# Substitutions in a minibinder against a halobacterial DUF7344 protein

The target was a DUF7344 domain-containing protein from Halobacteria, possibly just one domain of it. Its site was a largely helical surface offering aromatic rings, small side chains and several charged groups.

Target sequence: MADDRFYRALASSHRRRLLYYLLDHEETTVEELASVLSGWEATTAGTMYETEDRSALRLRLLHSHLPQLAETGLITYDSNAGTVRLEPLHPRVTHVIQQSVEAERPEGLG

Starting minibinder, 64 residues: MSEMAMFMIAVEGAIYNYLPPRANRRKVRRIKRRVRRLARRYFEAGEFSNTRELLAEIERIIRA

Initially, the binder's first helix lay against target residues including Tyr20, Tyr21, Val36 and Trp40, while its third helix reached Ala42, Thr43 and Met48. All structures and outcomes here are computed predictions, unverified by measurement. Each trial modified the baseline, meaning the best design up to that point.

## Trial 1: L55E

Computed against the baseline, L55E was flat for binding. Binder Leu55, in the third helix, had packed against target Ala42, Thr43 and Met48, whereas glutamate kept only Met48. The lost contacts apparently mattered little at this stage. The baseline stayed unchanged.

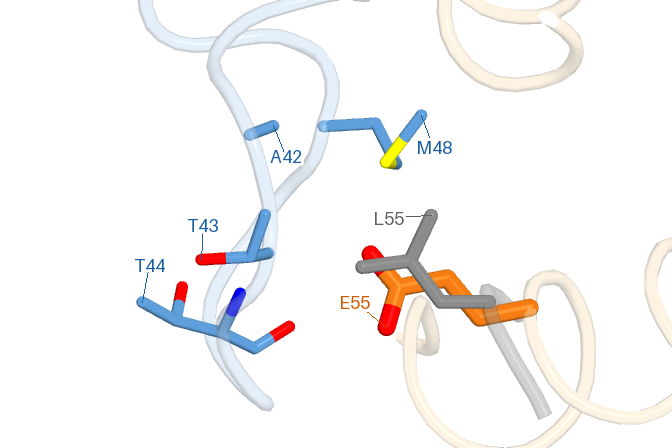
L55E near target Ala42, Thr43 and Met48, with the old side chain gray, the new one orange and target residues blue. Here and below, any dashes link polar atoms that lie close in one sampled model; the text counts only contacts that most of the models share.

## Trial 2: V11R/R63A

For the V11R/R63A variant, predicted affinity declined sharply. Binder Val11, in the first helix, had rested on target Met48, and Arg63, near the C-terminus, had grazed target Leu109. No reliable complex emerged. A long, charged arginine may have suited the methionine contact poorly, but either substitution could have been responsible. Both were discarded.

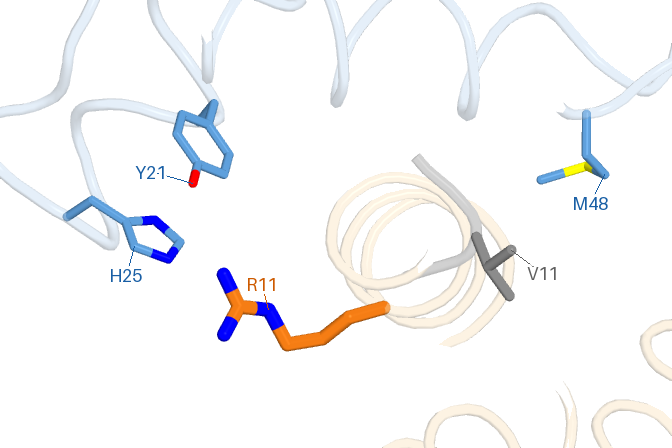
V11R laid onto the earlier pose, near target Tyr21, His25 and Met48.

## Trial 3: A10F/T51S

Owing to A10F/T51S, the modelled complex strengthened. In the binder's first helix, Ala10 had hardly reached the target, but phenylalanine packed against target Ser38, Gly39, Ala42, Met48 and Tyr49. Binder Ser51 kept the Met48 contact while losing threonine's hydrogen bonds to the backbone of target Gly46 and Thr47. The ring plausibly covered surface left open by small target residues, although neither substitution was tested alone. The pair entered the baseline.

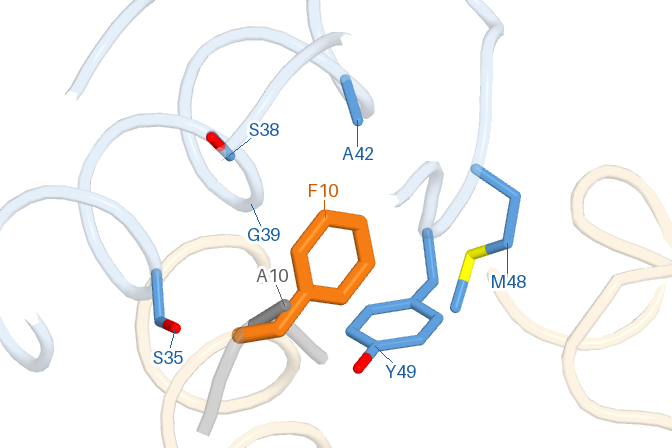
A10F near target Ser38, Gly39, Ala42, Met48 and Tyr49.

## Trial 4: E3M/R63A

E3M/R63A probably left the binder holding the target far less tightly. Binder Glu3 had only brushed target Tyr49, and Arg63 had no steady partner, yet the variant could not be placed with confidence. The contacts did not explain this. R63A was shared with trial 2, which made it suspect without isolating it. Neither substitution was kept.

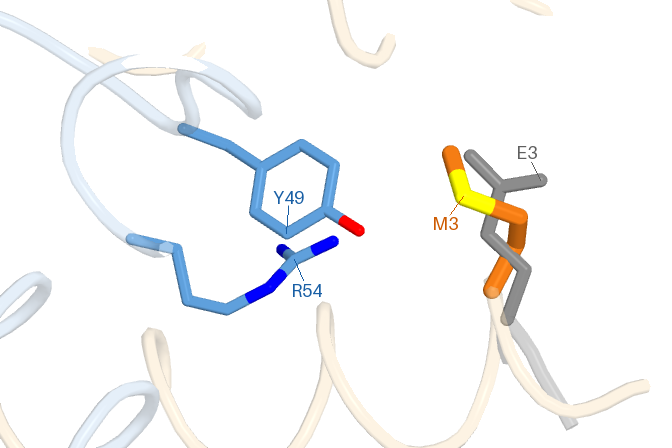
E3M laid onto the earlier pose, near target Tyr49 and Arg54.

## Trial 5: Y16D

Y16D was predicted to be a large regression from the baseline. Binder Tyr16, in the first helix, had packed against target Tyr20, Tyr21, Val36 and Trp40, with its backbone hydrogen-bonded to Arg105. Aspartate gave no dependable pose, presumably because a short, charged group could not replace a ring in this aromatic cluster. Tyr16 was retained.

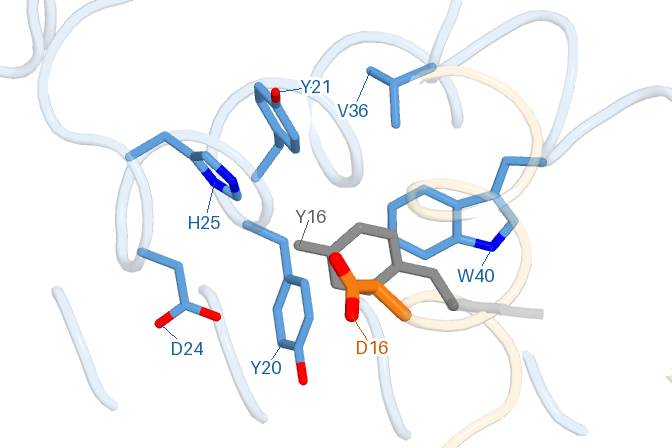
Y16D laid onto the earlier pose, near target Tyr20, Tyr21, Val36 and Trp40.

## Trial 6: N17G

The computed outcome of N17G was strongly positive for binding. Binder Asn17 had packed on target Trp40 and hydrogen-bonded to Thr44. Glycine instead made a backbone hydrogen bond to target Arg105, and neighboring binder Tyr16 gained one to target Asp24. Binder Phe7 and Phe48 both left target Tyr49. Removing the side chain may have let the helix settle closer to the aromatic cluster. N17G joined the baseline.

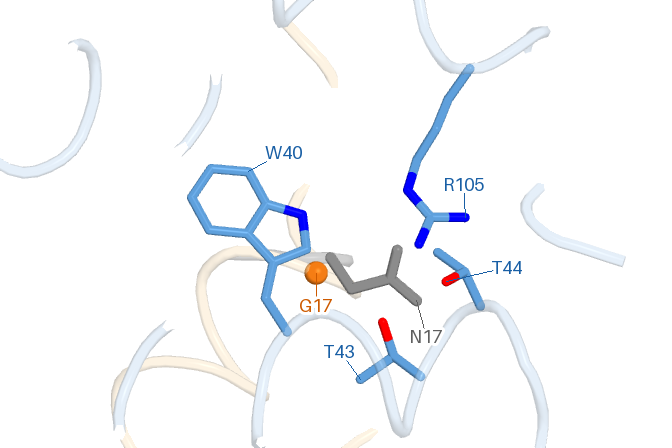
N17G near target Trp40, Thr43, Thr44 and Arg105.

## Trial 7: A14Q/G17M

With A14Q/G17M, predicted affinity fell steeply. Binder Ala14 had lightly touched target Gly39, Trp40 and Thr43, and glutamine packed on Gly39. Binder Met17 reached target Trp40, Thr43 and Pro106 but lacked glycine's bond to Arg105. The pose shifted, and binder Tyr16 lost its bond to target Asp24. Added bulk at either position may have displaced the helix. The baseline stood.

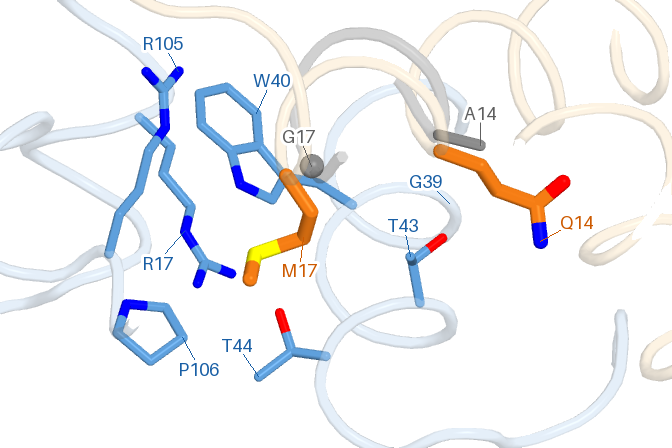
G17M and A14Q near target Gly39, Trp40, Thr43, Arg105 and Pro106.

## Trial 8: F10Y/R63M

With F10Y/R63M, the modelled complex stayed about as stable as before. Binder Tyr10 packed on target Ser38, Gly39 and Tyr49 just as phenylalanine had, so its hydroxyl added no evident interaction. Binder Met63, like arginine, only skimmed target Leu109, suggesting that a positive charge there was dispensable. Neither substitution was carried forward.

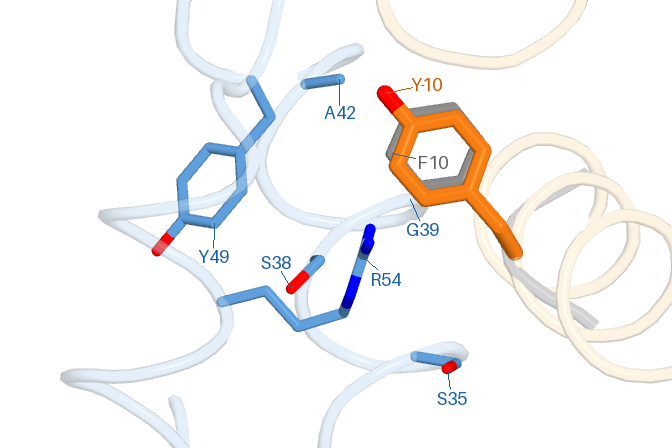
F10Y near target Ser38, Gly39 and Tyr49.

## Trial 9: F10L/E12K

F10L/E12K probably left the binder attached about as tightly. Binder Leu10 packed on target Ser35 and Ser38, giving up Gly39 and Tyr49. Binder Glu12 had hydrogen-bonded to target His25, while lysine packed against and hydrogen-bonded to Tyr21 and formed a salt bridge with Glu32. Those gains may have offset the missing ring. The baseline did not change.

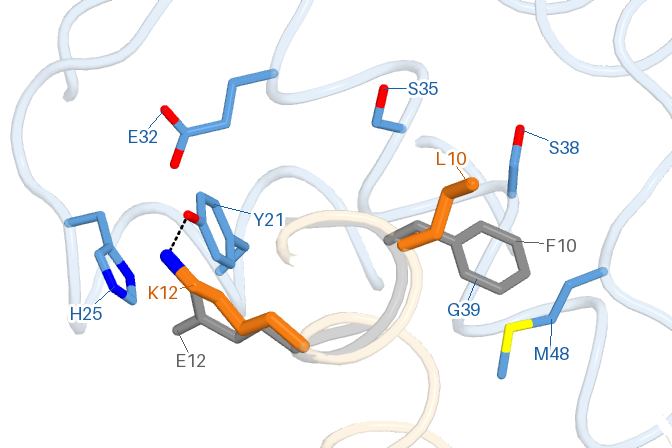
F10L and E12K near target Tyr21, His25, Glu32, Ser35 and Ser38.

## Trial 10: F10Q/R22D

F10Q/R22D brought essentially no predicted change from the baseline. Binder Gln10 replaced the ring's contacts with hydrogen bonds to target Ser38 and the Tyr49 backbone, plus packing on Met48, so this patch seemed to accept polar partners too. In the binder's loop, Arg22 had scarcely touched target Glu102, and aspartate found no steady contact. The pair was set aside.

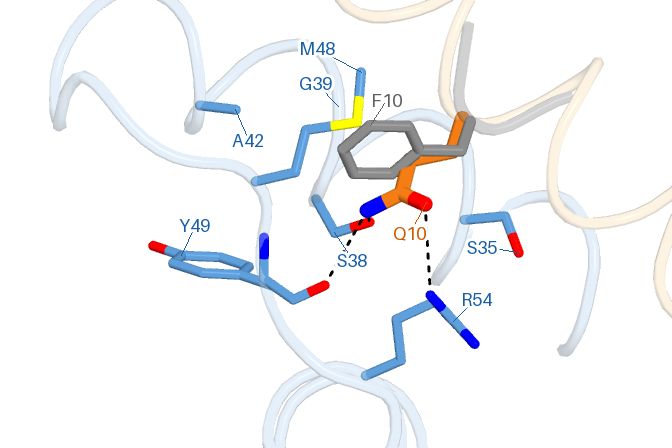
F10Q near target Ser38, Met48 and Tyr49.

## Trial 11: I9A/Y18F

Computed against the baseline, I9A/Y18F was positive for binding. Binder Ile9 had packed on target Glu32, Ser35 and Val36, which alanine only grazed. Binder Phe18 kept tyrosine's contact with target Thr43. Elsewhere, binder Tyr16 gained packing on target His25, which Glu12 no longer hydrogen-bonded. Less bulk or the loss of a hydroxyl may have eased the first helix's fit, but the effects could not be separated. Both entered the baseline.

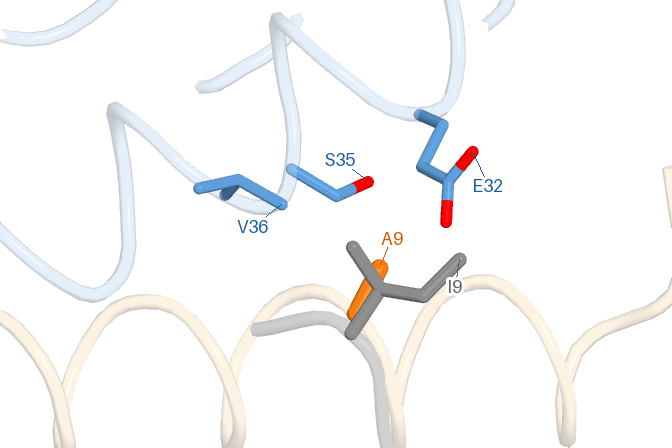
I9A near target Glu32, Ser35 and Val36.

## Trial 12: A14Y

For the A14Y variant, predicted affinity declined. Where binder Ala14 had sat lightly over target Gly39, Trp40 and Thr43, tyrosine packed on Ala42, Thr43 and Met48. The pose moved, parting binder Phe18 from target Thr43 and binder Leu55 from target Ala42. The ring seemed to make its contacts at the expense of the overall fit. Ala14 stayed.

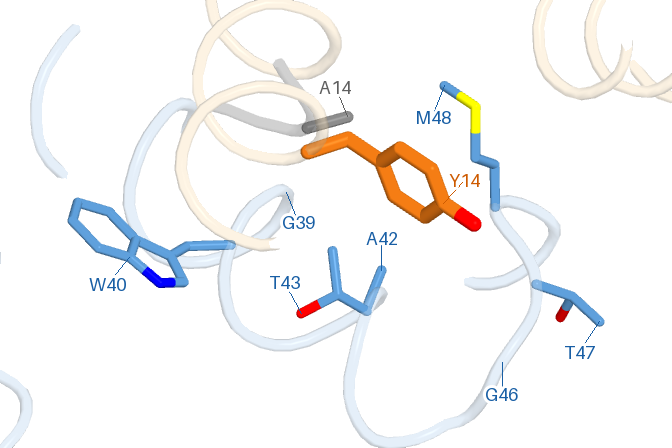
A14Y near target Ala42, Thr43 and Met48.

## Trial 13: G13M/F18V

Owing to G13M/F18V, the modelled complex weakened greatly. Binder Gly13 had faced target Val36, Gly39 and Trp40, and Phe18 had packed on target Thr43. The variant had no trustworthy pose. Methionine may have found no room where glycine sat, though losing the ring at position 18 could also have contributed. Both substitutions were dropped.

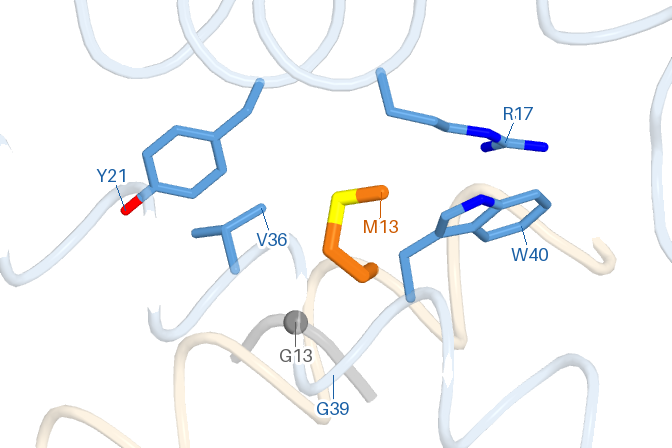
G13M near target Val36, Gly39 and Trp40.

## Trial 14: M6E/F10Q

M6E/F10Q probably left the binder's hold on the target about the same. Binder Glu6 preserved methionine's packing on target Arg54 and added a salt bridge. Binder Gln10 traded target Ser38 and Gly39 for Ser35 and Arg54, hydrogen-bonding to the latter. Such polar pairs compete with water, which may explain the lack of a net gain. The baseline was kept.

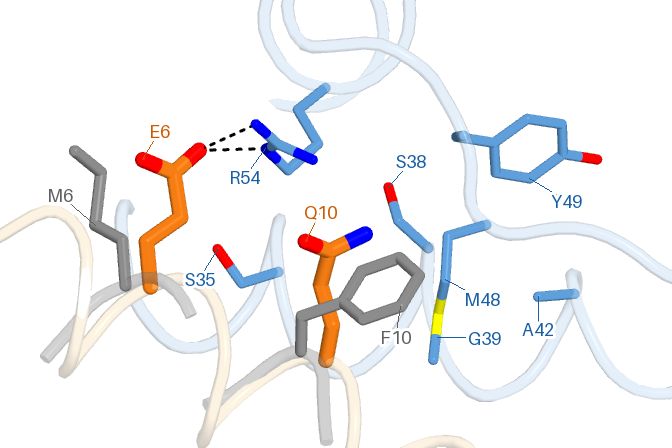
F10Q and M6E near target Ser35, Ser38, Gly39 and Arg54.

## Trial 15: E12V/P21L

E12V/P21L was a predicted regression from the baseline. Binder position 12 made only faint contact with target Tyr21 before and after. In the binder's loop, Pro21 had packed on target Glu102, and leucine added Val101 and Tyr20, including a backbone hydrogen bond to Tyr20. The pose shifted, however. Proline's rigidity may have helped position the loop, although valine's part was unresolved. Neither was adopted.

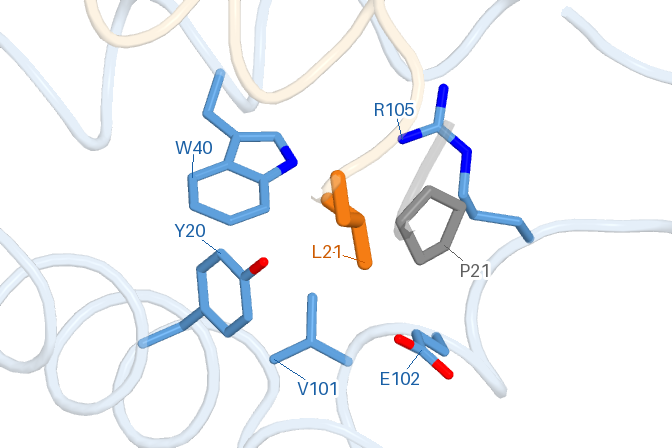
P21L near target Tyr20, Val101 and Glu102.

## Trial 16: A14F

The computed outcome of A14F was negative for binding. Phenylalanine packed on target Gly39, Ala42 and Thr43, replacing binder Ala14's light contacts, and binder Leu55 again lost target Ala42. Since both aromatic replacements fared worse, size seemed a likelier cause than tyrosine's hydroxyl. The baseline kept alanine.

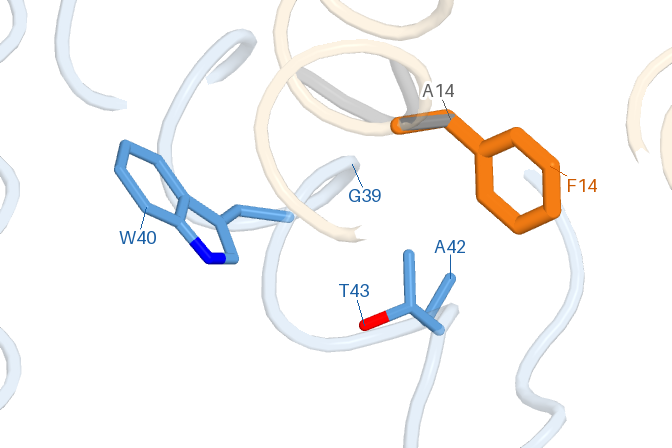
A14F near target Gly39, Trp40, Ala42 and Thr43.

## Trial 17: M6I/A14R

For M6I/A14R, predicted affinity dropped. Binder Ile6 largely lost methionine's packing on target Arg54. Binder Arg14 packed on target Gly39 and hydrogen-bonded to Thr43, but binder Tyr16 left target His25 and binder Leu55 left target Ala42. This was consistent with crowding at position 14, though M6I could have shared the cost. The pair was discarded.

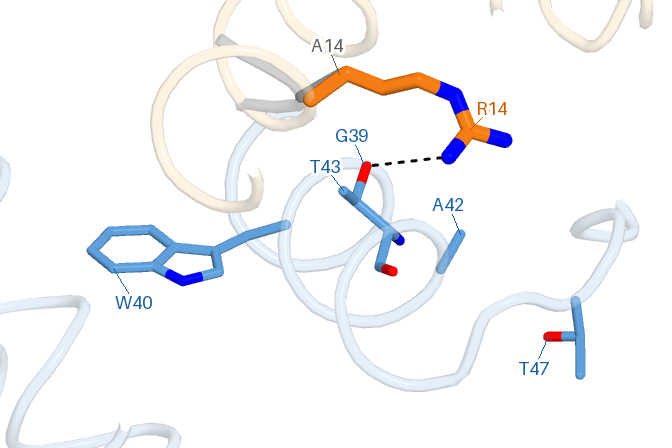
A14R near target Gly39, Trp40 and Thr43.

## Trial 18: F10N/G13T

With F10N/G13T, the modelled complex weakened severely. Binder Phe10 had covered target Ser38 and Gly39, and Gly13 had lain beside target Val36, Gly39 and Trp40. No convincing pose remained. Position 10 had tolerated polar glutamine, so crowding by the branched threonine seemed the likelier cause, although it was not isolated. The baseline was retained.

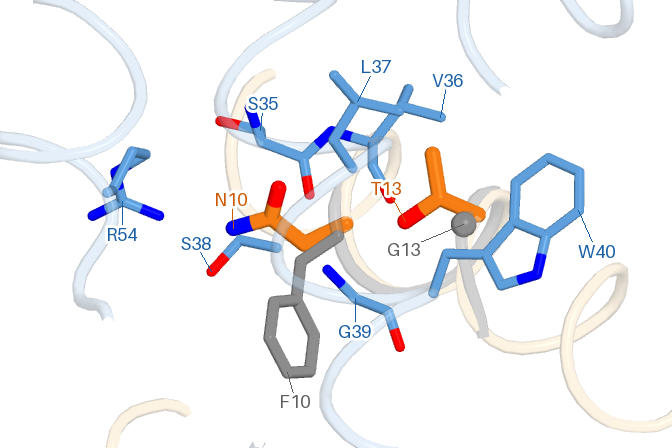
F10N and G13T laid onto the earlier pose, near target Val36, Ser38, Gly39 and Trp40.

## Final design

The best design came from trial 11 and carried I9A/A10F/N17G/Y18F/T51S. It had a confidently modelled interface and was predicted to bind far better than the starting design.

Final sequence: MSEMAMFMAFVEGAIYGFLPPRANRRKVRRIKRRVRRLARRYFEAGEFSNSRELLAEIERIIRA

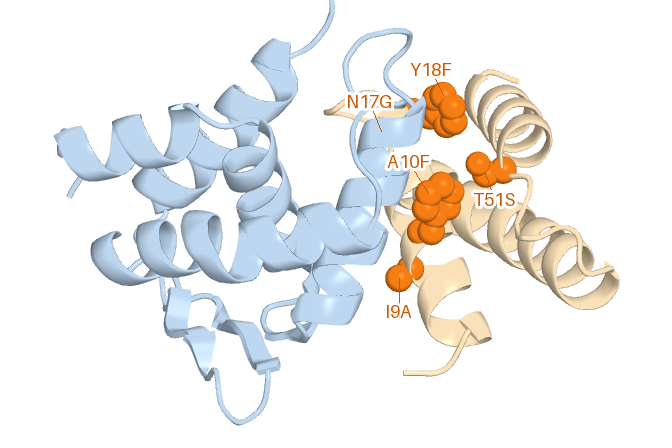
The final complex, with the target pale blue, the binder pale orange and side chains that differ from the start as orange spheres.

## What the target wants

The predictions favored an interface carried by the binder's first helix and anchored by Tyr16, which packed against target Tyr20, Tyr21, His25 and Trp40 and hydrogen-bonded to Asp24. Supporting contacts joined binder Met6 to target Arg54, Phe10 to Ser38 and Gly39, Phe18 to Thr43, Pro21 to Glu102, and Leu55 to Ala42.

Near target Gly39 and Trp40, they favored very small binder residues: Gly13, Ala14 and Gly17. The evidence was clearest at positions 14 and 17, where single substitutions were tested. Position 10 accepted aromatic, aliphatic or polar side chains in paired substitutions, and position 55 tolerated glutamate. Ala9, Phe18 and Ser51 were supported only as members of pairs.

The predictions argued against aspartate in place of Tyr16, against bulk at positions 13, 14 and 17, and more tentatively against R63A or replacing Pro21. Extra contacts and salt bridges did not by themselves improve predicted binding, and a close fit of the first helix appeared to matter more.